Designing a minibinder against a Massilia PEP-CTERM protein

The target is a PEP-CTERM sorting domain-containing protein from Massilia, and the sequence shown may be just one domain of it.

Target sequence: MKLLKSLLLTVGVAMSFAAQAATINFSDYSGSLASVGDVHFSLAGDGEQGTPSVEGGYLFNSIDGPTYPTNSILKLAFDKNVTGVKFVFDIFGYRTTPTWSLYDANRTLISSGSLSTHADTFYDVSQFSNVRSLEFYNGGNNWYFGIKQLEYAVQAVQVPEPGILPLLGLGIAGFMMARRRSAAK

Its site combines strand residues, including Glu55, Tyr58, Phe60 and Asp90, with loops bearing Asp64, Thr67, Tyr68, Phe92, Tyr94, Arg95, Asp120 and Tyr144. The 64-residue binder meets it with helices 2 and 3.

Starting binder: LEEFLKEFKEALKKDPEQAIKDGAKRLFNIYLEAKEQGDDEYVHETKLTPTEINDLYQEAKAQQ

All structures and changes in binding here come from computation, not experiment. Each candidate is made by editing the parent, the best binder so far, and is compared with it.

1. Q: In binder helix 2, Lys21 hydrogen-bonds through its backbone to target Thr67, and Leu32 grazes target Gly56 and Tyr58. Is K21R/L32D something I'd regret ordering?

A: Probably; predicted binding gets worse, and the parent stays. No reliable bound arrangement emerges. Arginine keeps the positive charge, so a carboxylate replacing leucine is the likelier culprit, but the edits are not separated.

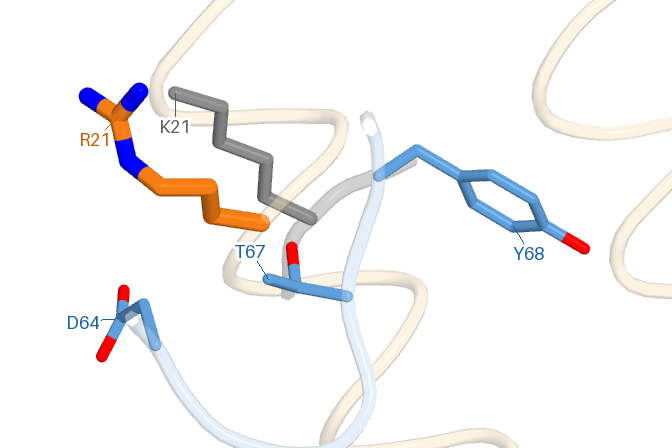
K21R beside target Asp64, Thr67 and Tyr68, with the old side chain gray, the new one orange and target residues blue. The close-ups each come from a single predicted structure, whose polar contacts are dashed; the discussion ignores those that don't recur across predictions.

2. Q: How would K21G, at the binder lysine whose backbone bonds to target Thr67, change the interaction?

A: It likely wouldn't change predicted binding, so the parent stays. Gly21 has no stable contact. Binder Ile20 and Asn54 settle against target Tyr68, while binder His44 and Lys47 leave target Tyr94. The lysine side chain seems dispensable.

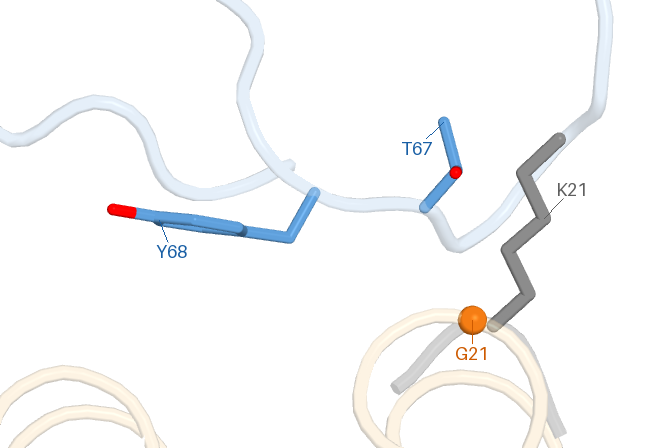
K21G with target Thr67 and Tyr68.

3. Q: Binder Lys25, in helix 2, forms a salt bridge with target Glu55, bonds to the backbone of target Asp64 and rests against that residue and Thr67. Does K25E favor or disfavor binding?

A: It is predicted to disfavor binding and is dropped. The binder no longer docks convincingly, probably because a negative charge between two target acids turns attraction into repulsion.

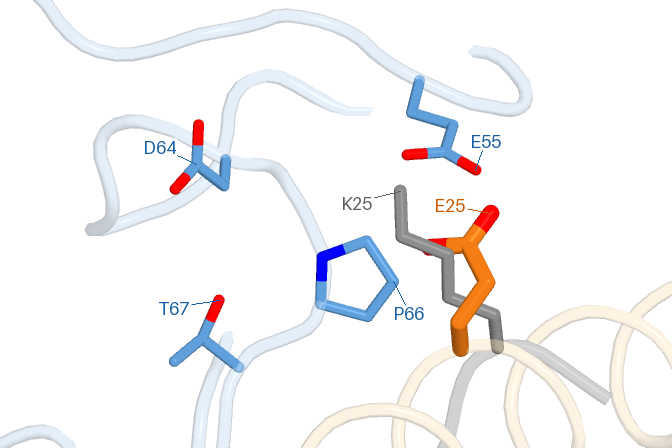
K25E with target Glu55, Asp64, Pro66 and Thr67.

4. Q: Binder Ala24, in helix 2, lies against target Thr67 and Tyr68. Verdict on A24S?

A: Beneficial in the prediction, and this becomes the parent. Ser24 stays against Thr67, and its backbone bonds to target Tyr144. Binder Ile20 gains target Tyr68, while binder Thr49 loses target Trp143. A small polar residue plausibly suits this hydroxyl-rich spot.

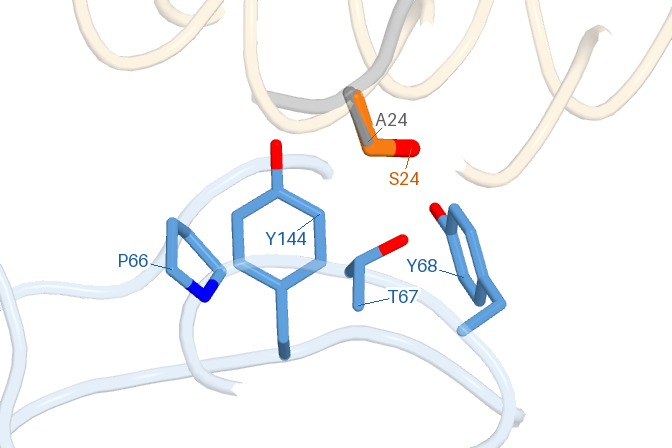
A24S with target Pro66, Thr67, Tyr68 and Tyr144.

5. Q: In binder helix 2, Ile20 touches target Tyr68, while Tyr31 bonds to target Asp90 and lies against Phe92 and Ala119. Would I regret ordering I20Q/Y31D?

A: Probably; computed binding weakens, and the parent stays. Gln20 only brushes Tyr68, and Asp31 hardly reaches target Phe92 and Tyr144. The binder shifts, and its Lys47 loses a salt bridge to Asp90. Reduced nonpolar contact and a new acid near Asp90 may both contribute.

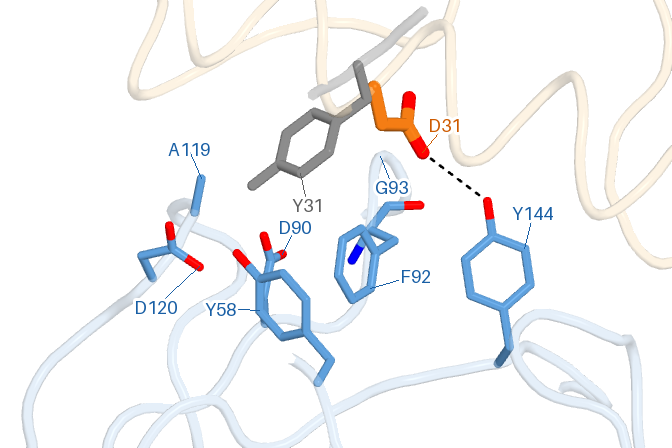
Y31D with target Tyr58, Asp90, Phe92, Ala119 and Asp120 among its neighbors.

6. Q: Binder Phe28, in helix 2, nestles against target Gly56, Tyr58, Phe60, Pro66 and Phe92. Binder Asp55, in helix 3, pairs with target Arg95. How would F28Q/D55G change the interaction?

A: It would greatly weaken predicted binding, so it is discarded. No dependable complex forms. Glutamine probably fills the aromatic pocket poorly, while glycine removes a salt bridge and may loosen the helix; their shares are unknown.

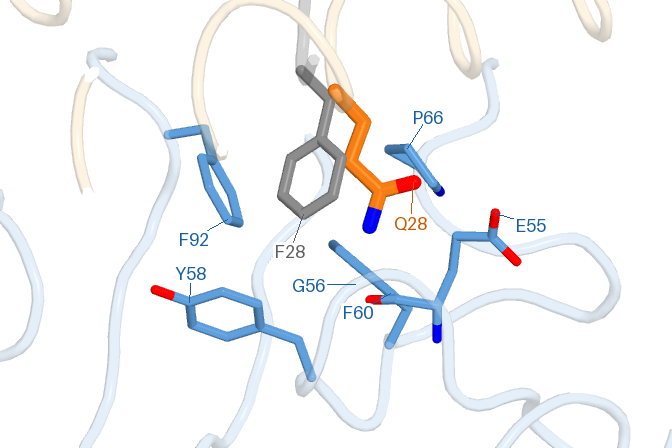
F28Q with target Glu55, Gly56, Tyr58, Phe60, Pro66 and Phe92.

7. Q: Binder Glu36, in helix 2, has no lasting target contact, and Pro50, in helix 3, touches target Phe92 and Trp143. Does E36D/P50T favor or disfavor binding?

A: The prediction is that it favors binding, and both edits carry forward. Asp36 stays off the target, and Thr50 keeps only Phe92. Binder Ser24 trades its bond to target Tyr144 for one to Thr67. Removing proline may relax the helix, though neither edit is tested alone.

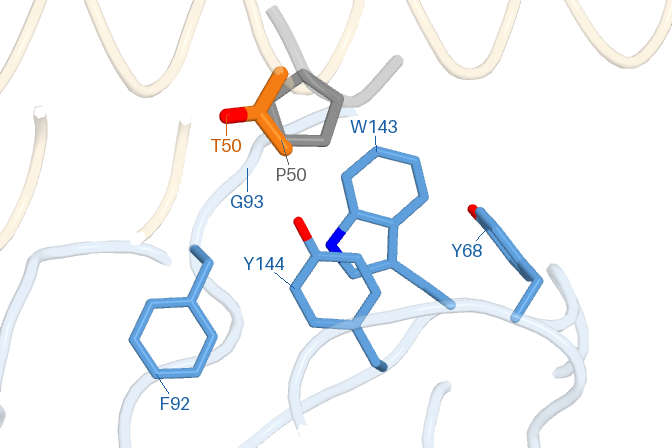
P50T with target Tyr68, Phe92, Gly93, Trp143 and Tyr144.

8. Q: Binder Ile20 rests on target Tyr68, and binder Phe28 occupies the target's aromatic pocket beside Glu55. Verdict on I20F/F28E?

A: Strongly detrimental, as modelled, and the parent stays. No credible docking is found. Burying a charge among rings and beside an acid is probably costly, although the bulkier Phe20 could also interfere.

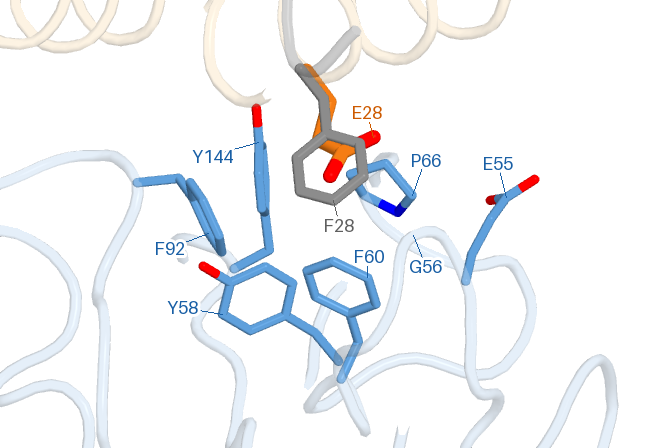
F28E with target Glu55, Tyr58, Phe60, Pro66 and Phe92 among its neighbors.

9. Q: Binder Ile20 leans on the ring of target Tyr68. Is I20V an order I'd regret?

A: Not really; predicted binding is about the same, and the parent stays. Val20 keeps the contact, and binder Tyr57 also reaches Tyr68. A slightly smaller aliphatic group apparently suffices.

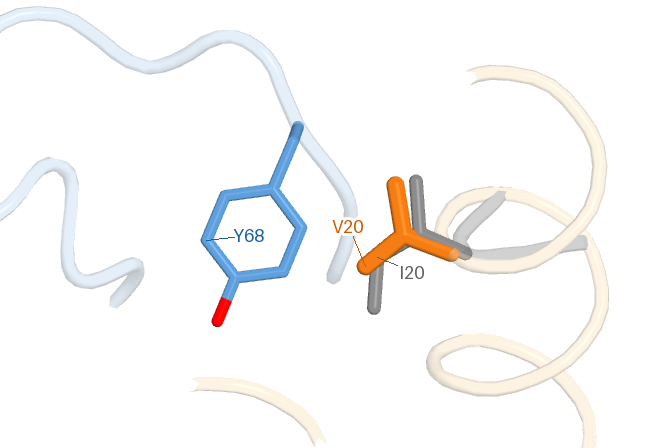
I20V with target Tyr68.

10. Q: Leu1, in a loop at the binder's N-terminus, makes no steady contact with the target. How would L1M change the interaction?

A: It would strengthen it, according to the prediction, and this becomes the parent. Met1 is also clear of the target. Binder Asn54 gains contact with target Tyr68, but the contacts do not explain how this distant edit helps.

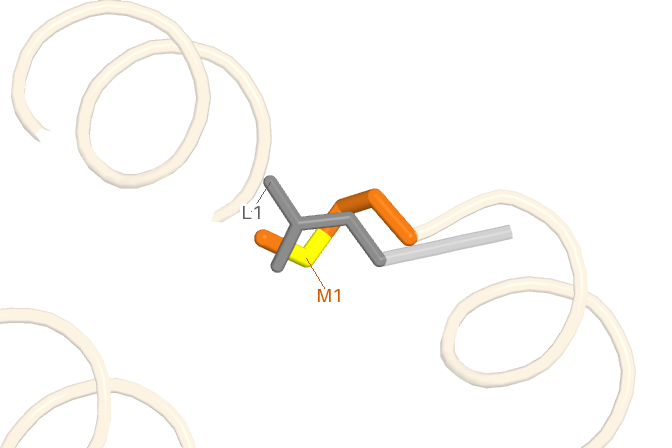
L1M, with no target residue near enough to draw.

11. Q: Binder Leu48, in helix 3, sits against target Tyr94. Does L48M favor or disfavor binding?

A: It disfavors predicted binding and is not kept. Met48 only skims Tyr94, and packing is lost between binder Lys25 and target Asp64, and between binder Tyr31 and target Asp90. Flexible methionine may sit less securely than leucine.

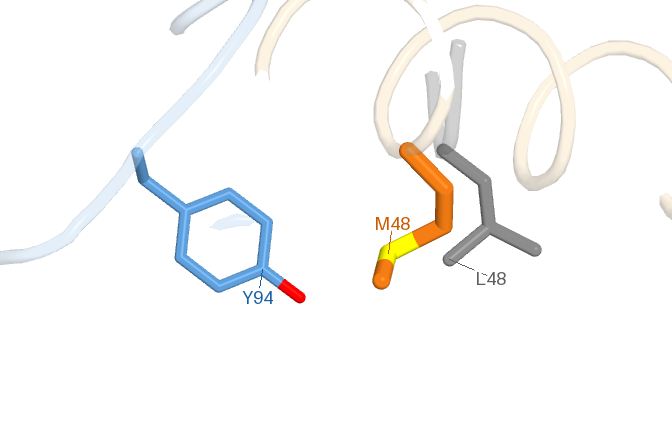
L48M with target Tyr94.

12. Q: Binder Tyr31 bonds to target Asp90 and touches Phe92 and Ala119. Binder Lys35, a turn along helix 2, bonds to target Tyr58 and pairs with Asp120, near the like-charged Lys148. Verdict on Y31W/K35R?

A: Detrimental in the model, so the parent stays. Trp31 spreads onto Tyr58 and Asp120 but lacks the Asp90 hydrogen bond. Arg35 keeps the salt bridge, still near Lys148, but loses the Tyr58 bond. Extra bulk seemingly cannot replace these polar contacts, though either edit could be responsible.

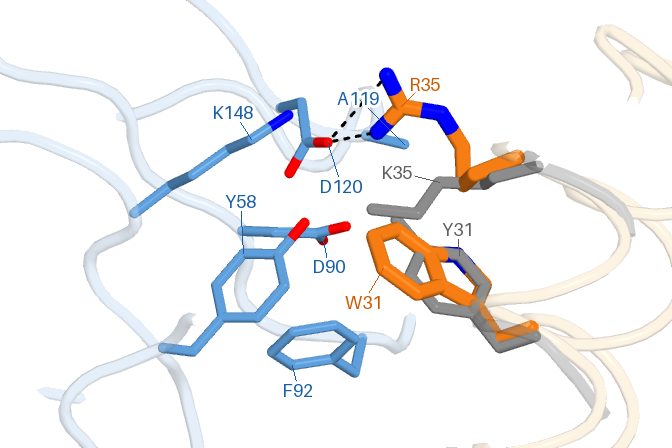
Y31W/K35R with target Tyr58, Asp90, Phe92, Ala119, Asp120 and Lys148.

13. Q: In binder helix 3, Leu48 touches target Tyr94 and Thr50 touches target Phe92. Would I regret ordering L48M/T50N?

A: Not really; computed binding hardly moves, and the parent stays. Met48 holds on to Tyr94 here, and Asn50 bonds to target Tyr144 and the Phe92 backbone. These contacts may offset the cost of L48M alone.

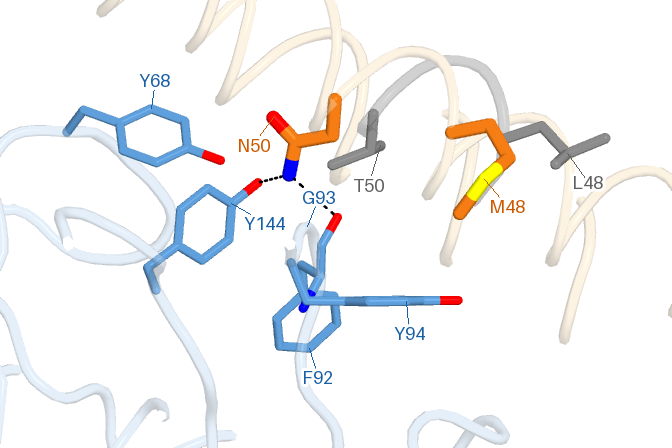
L48M/T50N with target Tyr68, Phe92, Gly93, Tyr94 and Tyr144.

14. Q: Binder Ser24 bonds to target Thr67 and the Pro66 backbone and touches Tyr144, while binder Leu48 meets target Tyr94. How would S24V/L48M change the interaction?

A: It is expected to weaken it and is set aside. Val24 touches the same residues without hydrogen bonds, Met48 keeps Tyr94, and binder Lys25 loses a salt bridge to target Asp64. The missing hydroxyl may matter, but L48M alone also lowers predicted binding.

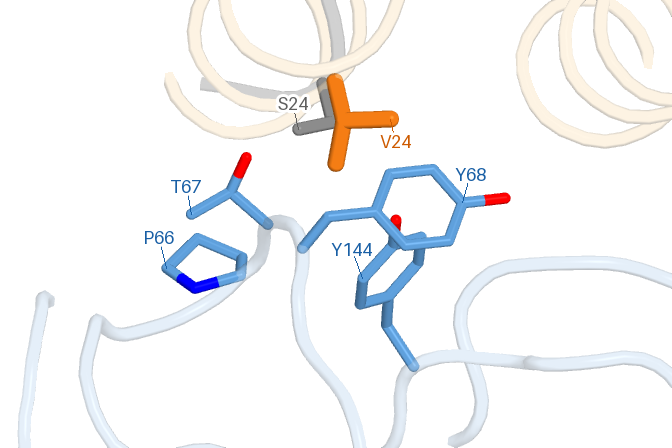
S24V with target Pro66, Thr67, Tyr68 and Tyr144.

15. Q: Binder Thr50 lies against target Phe92. Does T50N by itself favor or disfavor binding?

A: Neither, in the prediction, so the parent stays. Asn50 bonds to target Tyr68, Tyr144 and the Phe92 backbone, while binder Tyr31 loses packing with target Asp90. The new bonds may merely replace bonds to water.

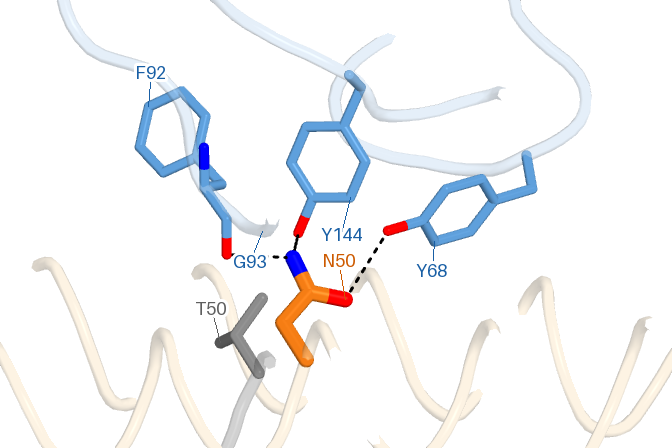
T50N with target Tyr68, Phe92, Gly93 and Tyr144.

16. Q: Binder Ile20 touches target Tyr68, and binder Tyr42, in helix 3, has no persistent target contact. Verdict on I20L/Y42L?

A: Predicted to be beneficial, and both edits are kept. Leu20 stays on Tyr68, and Leu42 remains off the target. Binder Ser24 shifts its packing from target Thr67 to Tyr68. Binder Lys47 gains target Ala119 and a bond to the Ile91 backbone, while binder His44 loses its bond to target Tyr94. Leucine's preference for helices may help at either position.

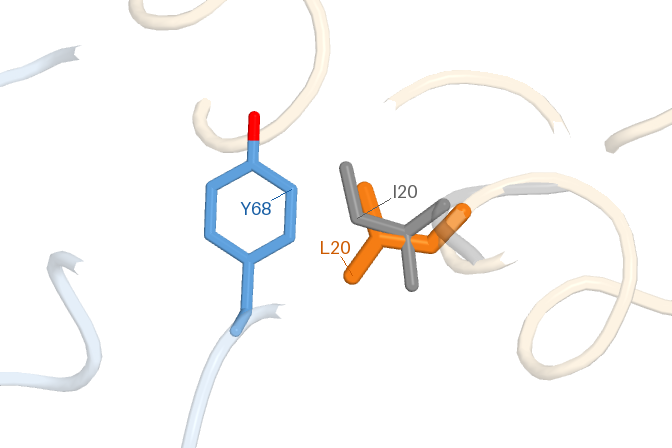
I20L with target Tyr68.

This last candidate is the overall best, carrying L1M/I20L/A24S/E36D/Y42L/P50T. It is predicted to bind far better than the start, with a confidently modelled interface.

Final binder: MEEFLKEFKEALKKDPEQALKDGSKRLFNIYLEAKDQGDDELVHETKLTTTEINDLYQEAKAQQ

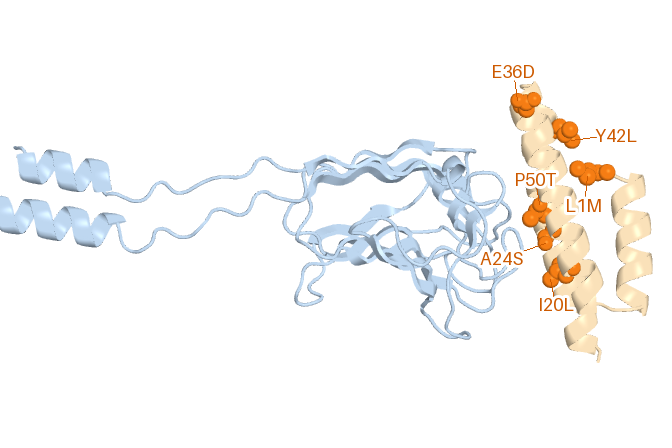
The final complex, with the target pale blue, the binder pale orange and side chains that differ from the start as orange spheres.

What does this target want? The predictions favor an aromatic anchor, binder Phe28, against target Tyr58, Phe60, Pro66 and Phe92. Around it, they favor positive charges facing the target's acids: binder Lys25 at Glu55 and Asp64, Lys35 at Asp120, and Lys47 at Asp90, though Lys47 is never edited. Binder Tyr31 supplies both a ring for target Phe92 and a hydroxyl for Asp90.

Along the target's loops, the predictions favor small, polar serine at binder position 24, an aliphatic residue at 20, leucine at 48, and threonine or asparagine at 50. Binder Asp55 offers an acid to target Arg95, while position 21 tolerates losing its side chain.

They argue against an acid at binder position 25 and, on evidence from paired edits only, against polar replacements at 28, acids at 31 or 32, and enlarging 31 and 35 together. Added contacts alone do not ensure better predicted binding.